# Nanobody mutants against a DUF4157 domain-containing protein

The target is a DUF4157 domain-containing protein from Candidatus Jorgensenbacteria.

Target sequence, numbered sequentially: MGSRNMKKIAFVLNLPWSLAGLFYSLLMLPRNIKTDKLQFVMVLRVRRLWINEVVLRRRVRGFTLGNTILLSDVADNNTYDHEIVHVRQFMKEPFIFPLFYCFEFIKHGYQNSKYEKEAYQRTNE

Starting nanobody, the first parent sequence, numbered sequentially: DVQLVESGGGVVQPGGSLRLSCVASGYTDDPDYMGWYRQAPGKEREKVAHIRPSGSANYADSAKGRFTISRDESKNTVYLQMNSLRPEDTAAYYCRALDLLLYANYWGQGTLVTVSS

Predicted structure:
Amino acid sequence: MGSRNMKKIAFVLNLPWSLAGLFYSLLMLPRNIKTDKLQFVMVLRVRRLWINEVVLRRRVRGFTLGNTILLSDVADNNTYDHEIVHVRQFMKEPFIFPLFYCFEFIKHGYQNSKYEKEAYQRTNE
Amino acid sequence: DVQLVESGGGVVQPGGSLRLSCVASGYTDDPDYMGWYRQAPGKEREKVAHIRPSGSANYADSAKGRFTISRDESKNTVYLQMNSLRPEDTAAYYCRALDLLLYANYWGQGTLVTVSS
């Protein structure tokens, strides 16, 4: 099975989360939507990720749910590169990844989460 | 299987230009990134730039404004146009292809760039 077919299957399995990300973005008034079929992502730009910022009580530049990436006004190329790592993490454990992420976050927190450490590492490589 | 072959390195005076080429073969799918890295003597390898399948690019601070990464229309070749070269740009330059999902990480053999009077 070719790598493209595996990516298509993972994309389909993540559709419930990817659509949740799309609808979530509607609460924050998205200004732009673009899809990248070659990277299997849908990118939505919002002015601020204000819901995330209220919940986390810090500035948030980007957010990923399934194969959907949300980027704020202050996101840059490094922000996108960080979020694409999360998309690939979602694709490695299609549909069920949020459970693994939440468990890791609860146990170790954001800064020590292996998923966040990987995303920062890959962005800086 | 997948092979990356760099070319275009050489010796150039400060302020000069070089264009590096990386020819990719053996791909069945587009990788998440293709890019250029460099390693100066005694230093760790560092990213110079990468390009996504869409054609958009991300540059290291040291490369912004002087270097341009691009792809040909066939997407088999990735270029690094290096302008306003400085002695600190002297390094071995490596082409990289990376697929984050498969952790398929491919490197070329490197091409030497020397910027010297």
């Amino acid at each position: 099975m070719g790598s493209r077919n595996m990516k298509k299957i993972a994309f389909v399995l993540n559709l419930p989360w990817s659509l949740a990300g799309l609808f979530y973005s509607l609460l924050m008034l998205p200004r732009n939507i673009k899809t990248d079929k070659l990277q299997f992502v849908m990118v939505l730009r919002v002015r601020r990720l204000w819901i995330n910022e209220v919940v986390l009580r810090r500035r948030v530049r980007g957010f990923t749910l399934g194969n959907t990436i949300l980027l704020s006004d202050v996101a840059d190329n490094n922000t996108y590169d960080h979020e694409i790592v999360h998309v690939r993490q979602f694709m490695k454990e299609p549909f069920i990844f949020p459970l693994f992420y939440c468990f890791e976050f609860i146990k170790h927190g954001y800064q020590n989460s292996k998923y966040e450490k990987e995303a920062y590492q890959r962005t800086n490589e | 299987d997948v092979q990356l072959v760099e070319s275009g390195g050489g010796v150039v005076q400060p302020g000069g230009s070089l264009r590096l080429s990386c020819v990719a073969s053996g791909y069945t799918d587009d990788p998440d990134y293709m890019g250029w890295y460099r390693q100066a003597p005694g230093k760790e390898r560092e990213k110079v730039a990468h390009i996504r399948p869409s054609g958009s690019a991300n540059y290291a601070d040291s490369a912004k404004g002087r270097f341009t990464i691009s792809r040909d229309e066939s997407k088999n070749t990735v270029y690094l146009q290096m302008n306003s070269l400085r002695p600190e740009d002297t390094a071995a330059y490596y082409c990289r292809a990376l697929d984050l999902l498969l952790y398929a990480n491919y490197w070329g053999q490197g091409t030497l760039v020397t910027v010297s009077s």

Every structure and every binding outcome below comes from computational prediction; none has been measured.

## 1. Pro53 and Arg96

The first mutant carries serine in place of Pro53, in CDR2, and valine in place of Arg96, in CDR3. The pair is predicted to be strongly deleterious, and the parent sequence is kept. In the parent, Pro53 rests against target Leu38 and Gln39, while Arg96 forms a salt bridge with target Glu125 despite lying near the like-charged Arg122. The model does not place the mutant reliably, so its new contacts are unknown. One likely factor is that uncharged valine cannot keep the salt bridge, but the two mutations are not separated.

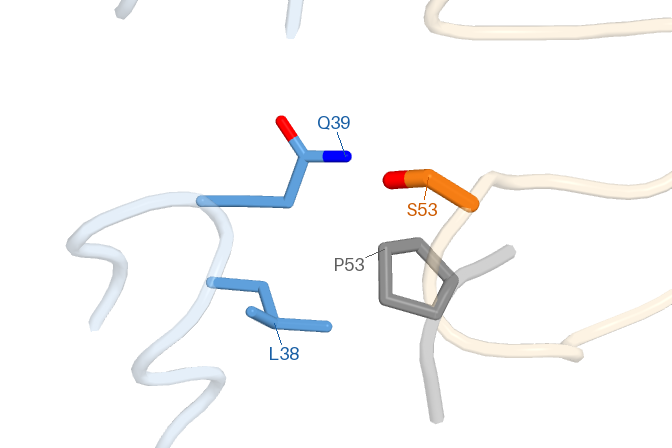
Close-up of serine in place of Pro53 near target Leu38 and Gln39, with the old side chain in gray, the new one in orange and the target's residues in blue. Dashes in these pictures mark polar contacts in a single prediction; the text goes by what most predictions agree on, which may be fewer bonds.

## 2. Asp29 and Arg52

Here threonine stands in place of Asp29, in CDR1, and lysine in place of Arg52, in CDR2. Predicted binding is greatly reduced, so the parent sequence does not change. Parent Asp29 hydrogen-bonds with target Ser3 and with the backbone of Ser3 and Arg4. Parent Arg52 pairs with target Asp81 in a salt bridge, hydrogen-bonds with Asn77 and touches Tyr80. No dependable pose is available for the mutant. Lysine keeps the positive charge of arginine but has fewer hydrogen-bonding groups, which may be part of the cost.

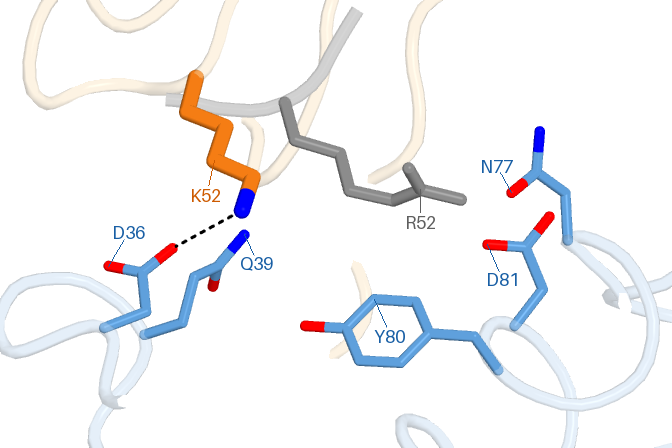
Close-up of lysine in place of Arg52, with target Asp36, Gln39, Asn77, Tyr80 and Asp81.

## 3. Leu100 and Leu101

This mutant has phenylalanine in place of both Leu100 and Leu101, neighbours in CDR3. The change is predicted to be neutral, and the parent sequence is retained. Leu100 lies against target Arg88 and Arg122; Phe100 keeps both contacts, adds Val85 and gains a backbone hydrogen bond to Lys92. Residue 101 touches Met6, Lys7, Met91 and Lys92 before and after. Elsewhere, binder Lys47 loses its contact with Glu125, and binder Tyr103 its hydrogen bond with Glu118. Phenylalanine is larger but still nonpolar, which probably explains why these surfaces accept it.

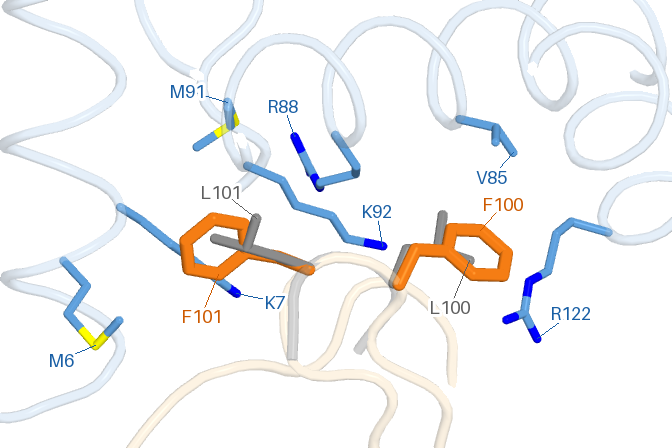
Close-up of phenylalanine in place of Leu100 and Leu101, with target Met6, Lys7, Val85, Arg88, Met91, Lys92 and Arg122.

## 4. Arg52 and Leu100

Lysine in place of Arg52 is now combined with arginine in place of Leu100. Together they are predicted to be severely damaging, and the parent sequence stands. The mutant's pose is too uncertain to read contacts from. In the parent, Arg52 engages target Asn77, Tyr80 and Asp81, and Leu100 sits against Arg88 and Arg122. An arginine at position 100 would bring positive charge towards two positive target residues, so repulsion is a reasonable inference, though the lysine may also contribute.

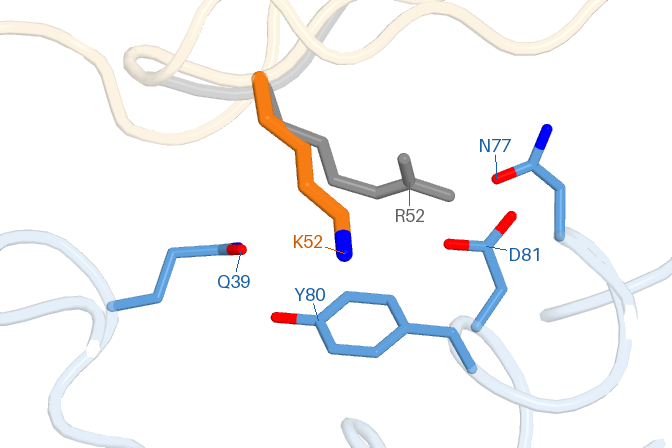
Close-up of lysine in place of Arg52, the mutant laid onto the earlier design's pose, with target Gln39, Asn77, Tyr80 and Asp81.

## 5. Leu100 and Leu102

Two CDR3 mutations are paired: arginine in place of Leu100 and tyrosine in place of Leu102. Predicted binding is again much reduced, and the parent sequence is unchanged. Parent Leu102 touches target Ser3 and Met6, next to the region that Leu100 covers at Arg88 and Arg122. Once more the prediction gives no trustworthy arrangement for the mutant. Like charges meeting at position 100 could account for the loss, but the effect of Tyr102 cannot be told apart from it.

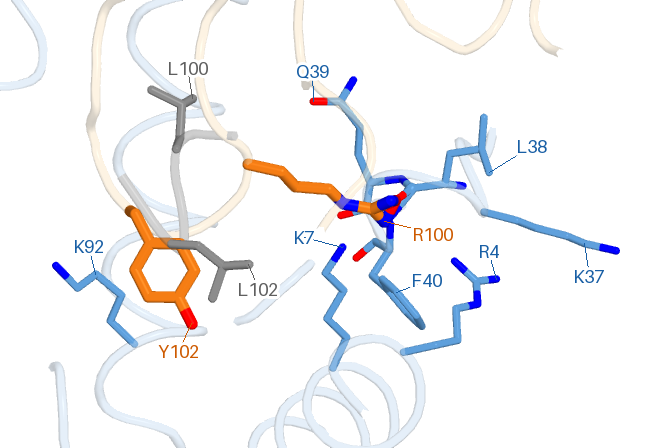
Close-up of arginine in place of Leu100 and tyrosine in place of Leu102, with target Arg4, Lys7, Lys37, Leu38, Gln39, Phe40 and Lys92.

## 6. Thr28 and Tyr103

Aspartate is introduced twice, in place of Thr28 in CDR1 and in place of Tyr103 in CDR3. The double mutant is predicted to be highly advantageous; both mutations are carried forward in a new parent sequence. Thr28 had no lasting target contact, whereas Asp28 touches Gly2 and Arg4 and its side chain hydrogen-bonds with the backbone of Ser3 and Arg4. Tyr103 had hydrogen-bonded with Lys92 and Glu118 and touched Lys92 and Arg122. Asp103 instead forms a salt bridge with Lys92, although Glu118, also negative, is close. Negative side chains plausibly suit the positive residues nearby, but the two contributions are not resolved.

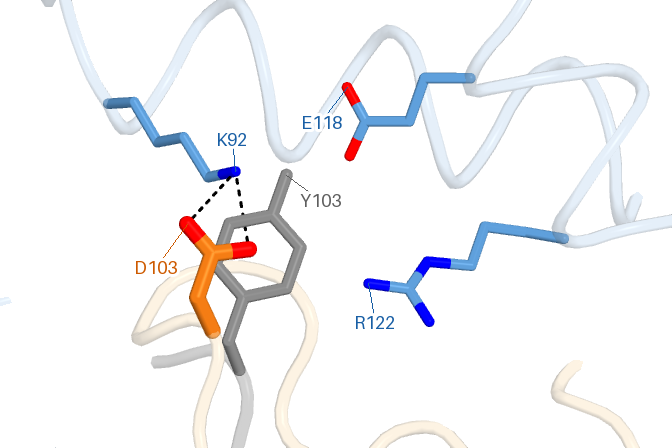
Close-up of aspartate in place of Tyr103, with target Lys92, Glu118 and Arg122.

## 7. Asp29 and Pro53

The next mutant has glutamine in place of Asp29 and tyrosine in place of Pro53. It is predicted to be strongly damaging, leaving the parent sequence as it was. Parent Asp29 forms salt bridges with target Arg4 and Lys7 and hydrogen-bonds with Ser3; Gln29 keeps only the Ser3 bond. Parent Pro53 makes a backbone hydrogen bond to Gln39 and touches Ile84. Tyr53 lies against Asp36 and Gln39 instead, losing both the backbone bond and Ile84. Tyrosine's greater bulk may disturb this spot, but the share of each mutation is unknown.

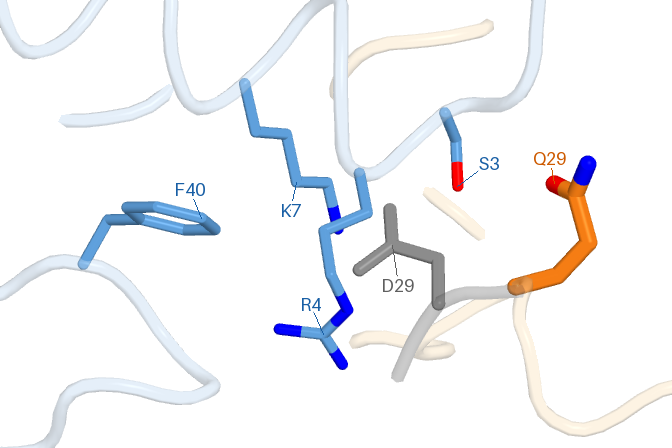
Close-up of glutamine in place of Asp29, with target Ser3, Arg4, Lys7 and Phe40.

## 8. Asp29 and Ser56

Glutamate in place of Asp29 is tested together with aspartate in place of Ser56, in CDR2. Predicted binding is plainly reduced, and the parent sequence remains. Glu29 preserves the salt bridges with target Arg4 and Lys7 but loses the hydrogen bond with Ser3. Ser56 had hydrogen-bonded with Asn77, while Asp56 settles into no lasting contact. Losing that small polar interaction may matter, even though binder Arg52 newly touches Gln39. The combination does not show which mutation costs more.

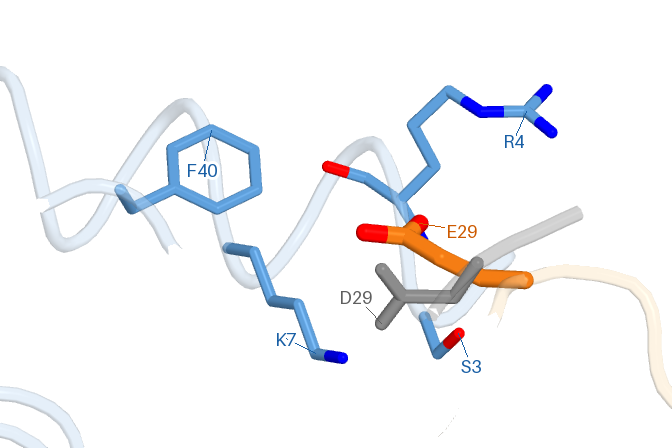
Close-up of glutamate in place of Asp29, with target Ser3, Arg4, Lys7 and Phe40.

## 9. Pro53 and Ser54

Arginine in place of Pro53 and leucine in place of Ser54 alter adjacent CDR2 positions. This mutant is predicted to be clearly deleterious, so the parent sequence is not replaced. Arg53 gains a salt bridge with target Asp36 and touches Leu38 and Gln39, but gives up Pro53's contact with Ile84 and its backbone hydrogen bond to Gln39. Ser54 had hydrogen-bonded with Asp81 through both backbone and side chain, and had touched Asn77; Leu54 touches Asp36 and Tyr80 instead. Leucine's side chain cannot hydrogen-bond, a likely but unisolated part of the loss.

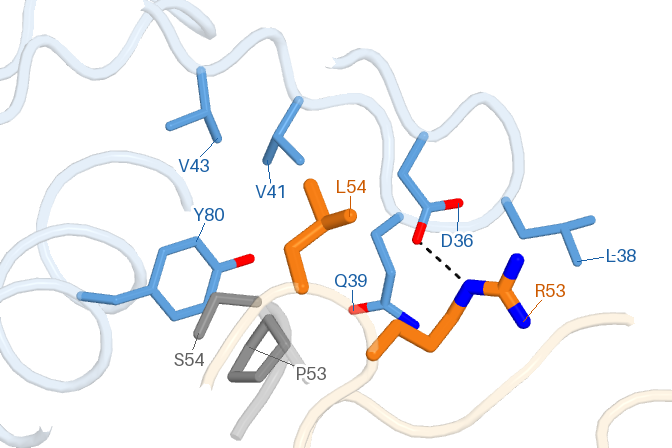
Close-up of arginine in place of Pro53 and leucine in place of Ser54, the old binder laid onto the new pose, with target Asp36, Leu38, Gln39, Val41, Val43 and Tyr80.

## 10. Asp29 and Tyr33

Serine replaces two CDR1 residues, standing in place of Asp29 and of Tyr33. The pair is predicted to be beneficial, and both serines enter the new parent sequence. Ser29 has no steady contact, so the salt bridges of Asp29 with target Arg4 and Lys7 are gone, though neighbouring Asp30 gains a backbone hydrogen bond to Lys7. The side chain at 33 shifts its hydrogen bond from the backbone of Arg122 to that of Glu125. Binder His50 and Arg52 also gain hydrogen bonds at Asn124. Serine's smaller size may permit this rearrangement, but neither mutation can be credited alone.

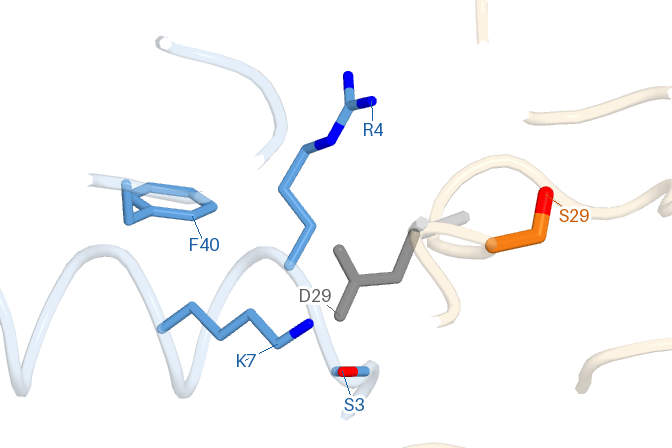
Close-up of serine in place of Asp29, with target Ser3, Arg4, Lys7 and Phe40.

## 11. Ser33 and Pro53

This mutant places glycine in place of Ser33 and glutamate in place of Pro53. Predicted binding is heavily reduced; the parent sequence holds. Gly33 has no side chain with which to keep Ser33's hydrogen bond to the backbone of target Glu125, a probable contributor. Glu53 hydrogen-bonds with Gln39 through its side chain but loses Pro53's contact with Ile84. Hydrogen bonds from binder His50 and Arg52 to Asn124 also disappear. The two mutations remain entangled.

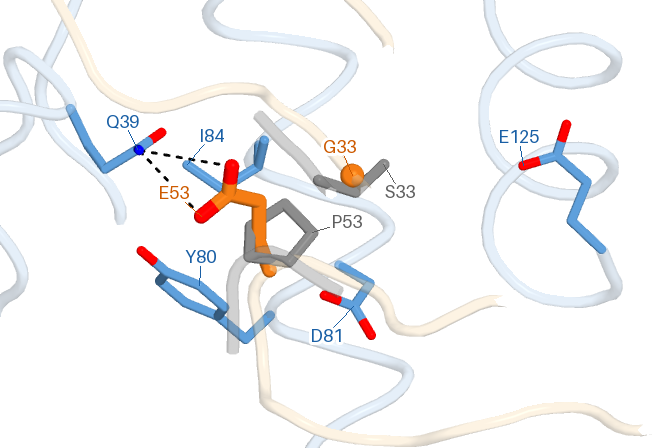
Close-up of glycine in place of Ser33 and glutamate in place of Pro53, with target Gln39, Tyr80, Asp81, Ile84 and Glu125.

## 12. Ser33 and Asp99

Phenylalanine in place of Ser33 accompanies glutamate in place of Asp99, in CDR3. The outcome is predicted to be distinctly damaging, and the parent sequence stays in use. Phe33 rests on target Arg122 and, being nonpolar, cannot make Ser33's side-chain hydrogen bond to the Glu125 backbone, which may weaken the fit. Glu99 retains the salt bridge with Lys7 and adds a hydrogen bond with Ser3. Binder Arg52, however, loses its salt bridge with Asp81. Which mutation drives that loss is unclear.

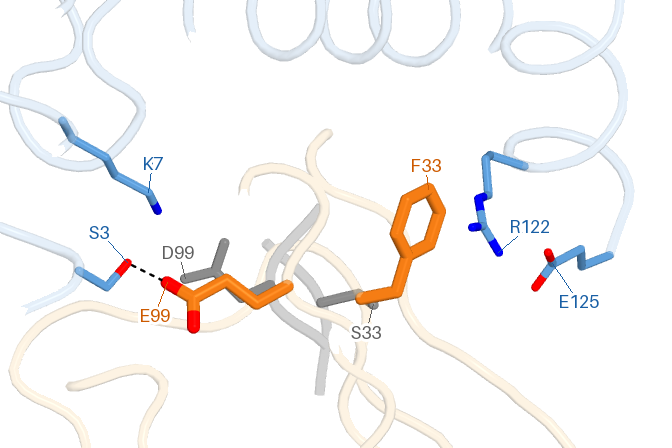
Close-up of phenylalanine in place of Ser33 and glutamate in place of Asp99, with target Ser3, Lys7, Arg122 and Glu125.

## 13. Ser54 and Leu100

Arginine in place of Ser54 is joined by asparagine in place of Leu100. Predicted binding is sharply reduced, and the parent sequence is preserved. Arg54 forms a salt bridge with target Asp36 but abandons Ser54's hydrogen bonds with Asp81 and its contacts with Asn77 and Tyr80. Asn100 still touches Arg88 and Arg122 and even adds hydrogen bonds with Lys92 and Arg122. The extra contacts at 100 therefore do not explain the result; the loss of Ser54's compact polar contacts is a possible reason.

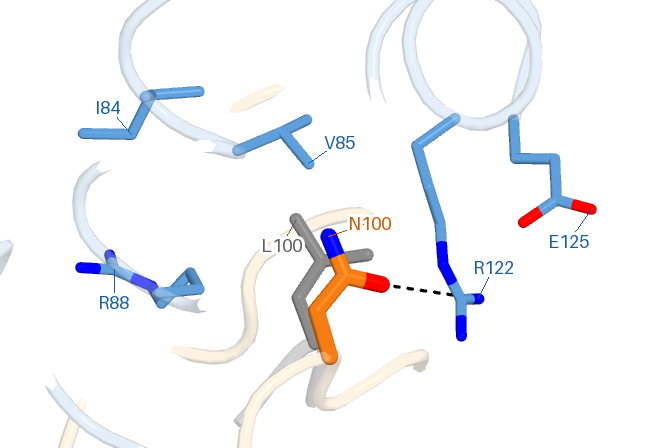
Close-up of asparagine in place of Leu100, with target Ile84, Val85, Arg88, Arg122 and Glu125.

## 14. Asp28 and Ser54

Here tyrosine stands in place of Asp28 and glutamine in place of Ser54. The mutant is predicted to be strongly deleterious and does not displace the parent sequence. Tyr28 still touches target Arg4 and makes a backbone hydrogen bond to it, but lacks the negative charge that Asp28 holds beside this positive residue, a plausible source of the loss. Gln54 touches Tyr80 yet loses contact with Asn77 and the hydrogen bonds with Asp81. Both changes could contribute.

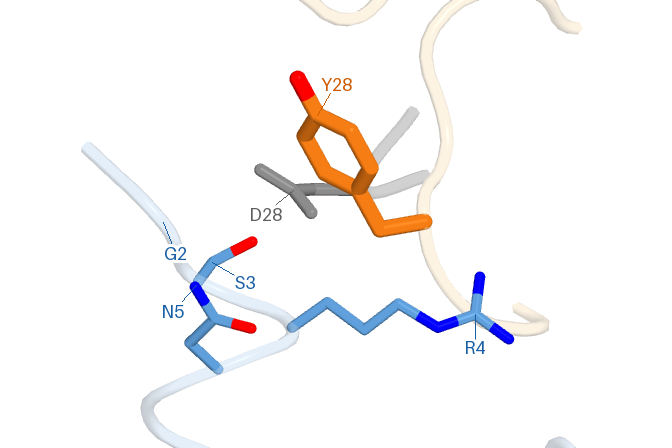
Close-up of tyrosine in place of Asp28, with target Gly2, Ser3, Arg4 and Asn5.

## 15. Met34 and Leu98

Phenylalanine in place of Met34, in CDR1, comes with threonine in place of Leu98, in CDR3. Predicted binding is improved, and both mutations join the parent sequence. Residue 34 has no steady target contact in either form. Leu98 had touched target Glu125, while Thr98 makes only marginal contact with Arg122. Binder Asp28 gains hydrogen bonds with Ser3, Arg4 and Asn5, but Ser33, His50 and Arg52 each lose one elsewhere. These mixed changes do not clearly explain the gain.

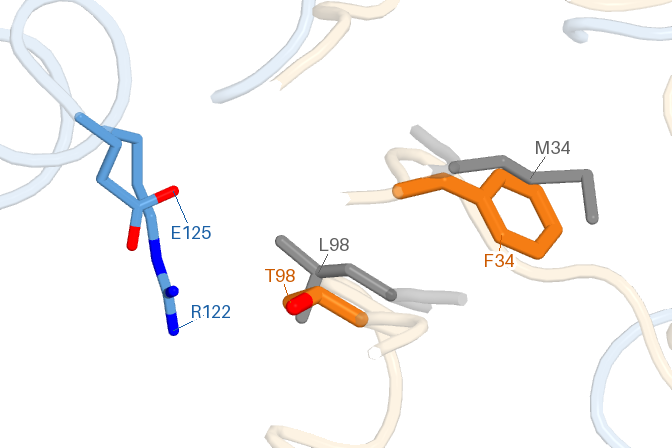
Close-up of phenylalanine in place of Met34 and threonine in place of Leu98, with target Arg122 and Glu125.

## 16. Pro53 and Asn58

The CDR2 mutations are leucine in place of Pro53 and aspartate in place of Asn58. They are jointly predicted to be very damaging, and the parent sequence is retained. Leu53 still touches target Gln39 and Ile84 but loses the backbone hydrogen bond to Gln39. Asn58 had hydrogen-bonded with the backbone of Glu125; Asp58 hardly meets that residue. Repulsion between two negative side chains is a reasonable inference, although the leucine was not tested separately.

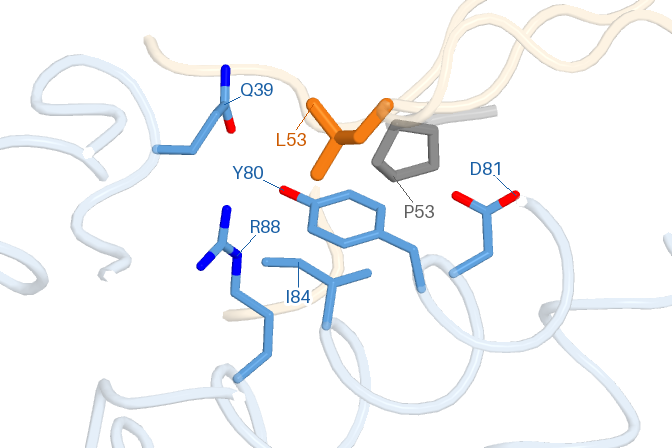
Close-up of leucine in place of Pro53, with target Gln39, Tyr80, Asp81, Ile84 and Arg88.

## What this target wants from a binder

The best design overall is the last parent sequence, which combines aspartate at 28 and 103, serine at 29 and 33, phenylalanine at 34 and threonine at 98. Its predicted binding is far better than that of the starting nanobody.

Final nanobody sequence: DVQLVESGGGVVQPGGSLRLSCVASGYDSDPDSFGWYRQAPGKEREKVAHIRPSGSANYADSAKGRFTISRDESKNTVYLQMNSLRPEDTAAYYCRATDLLLDANYWGQGTLVTVSS

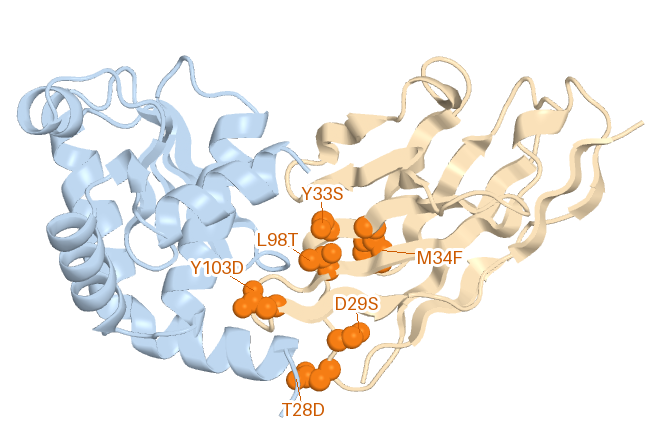
The whole final complex, with the target in pale blue, the binder in pale orange and the side chains that differ from the start as orange spheres.

The predictions favor negative charge where the target is positive. In the final model, binder Asp28 meets target Arg4, Asp30 pairs with Arg4 and Lys7, Asp32 with Lys7 and Arg88, and Asp103 with Lys92. Asp28 and Asp103 arrived together, so their separate worth is unknown.

CDR2 appears to need its existing polar pattern. Arg52 faces target Asp81, and both mutants with lysine there fare much worse. Ser54 also bonds with Asp81, and leucine, arginine and glutamine all accompany losses. Pro53 sits by Gln39 and Ile84, and none of its five replacements appears in an improved mutant. Asn58 is best kept uncharged beside Glu125. Each of these mutations had a partner, so the evidence is suggestive, not conclusive.

In CDR3, position 100 favors a nonpolar side chain: phenylalanine is tolerated alongside Phe101, whereas the mutants with arginine or asparagine lose heavily. Leu101 and Leu102 supply further nonpolar contact around Met6.

At position 33, a small polar serine is favored over the glycine and phenylalanine tried. Position 29 is less clear: serine appears in an improved mutant, while threonine, glutamine and glutamate appear in poorer ones. The benefit of Phe34 and Thr98 remains unexplained. Above all, the predictions advise against positive charge at 100, added negative charge near Glu125, and disruption of the Arg52 and Ser54 contacts with Asp81.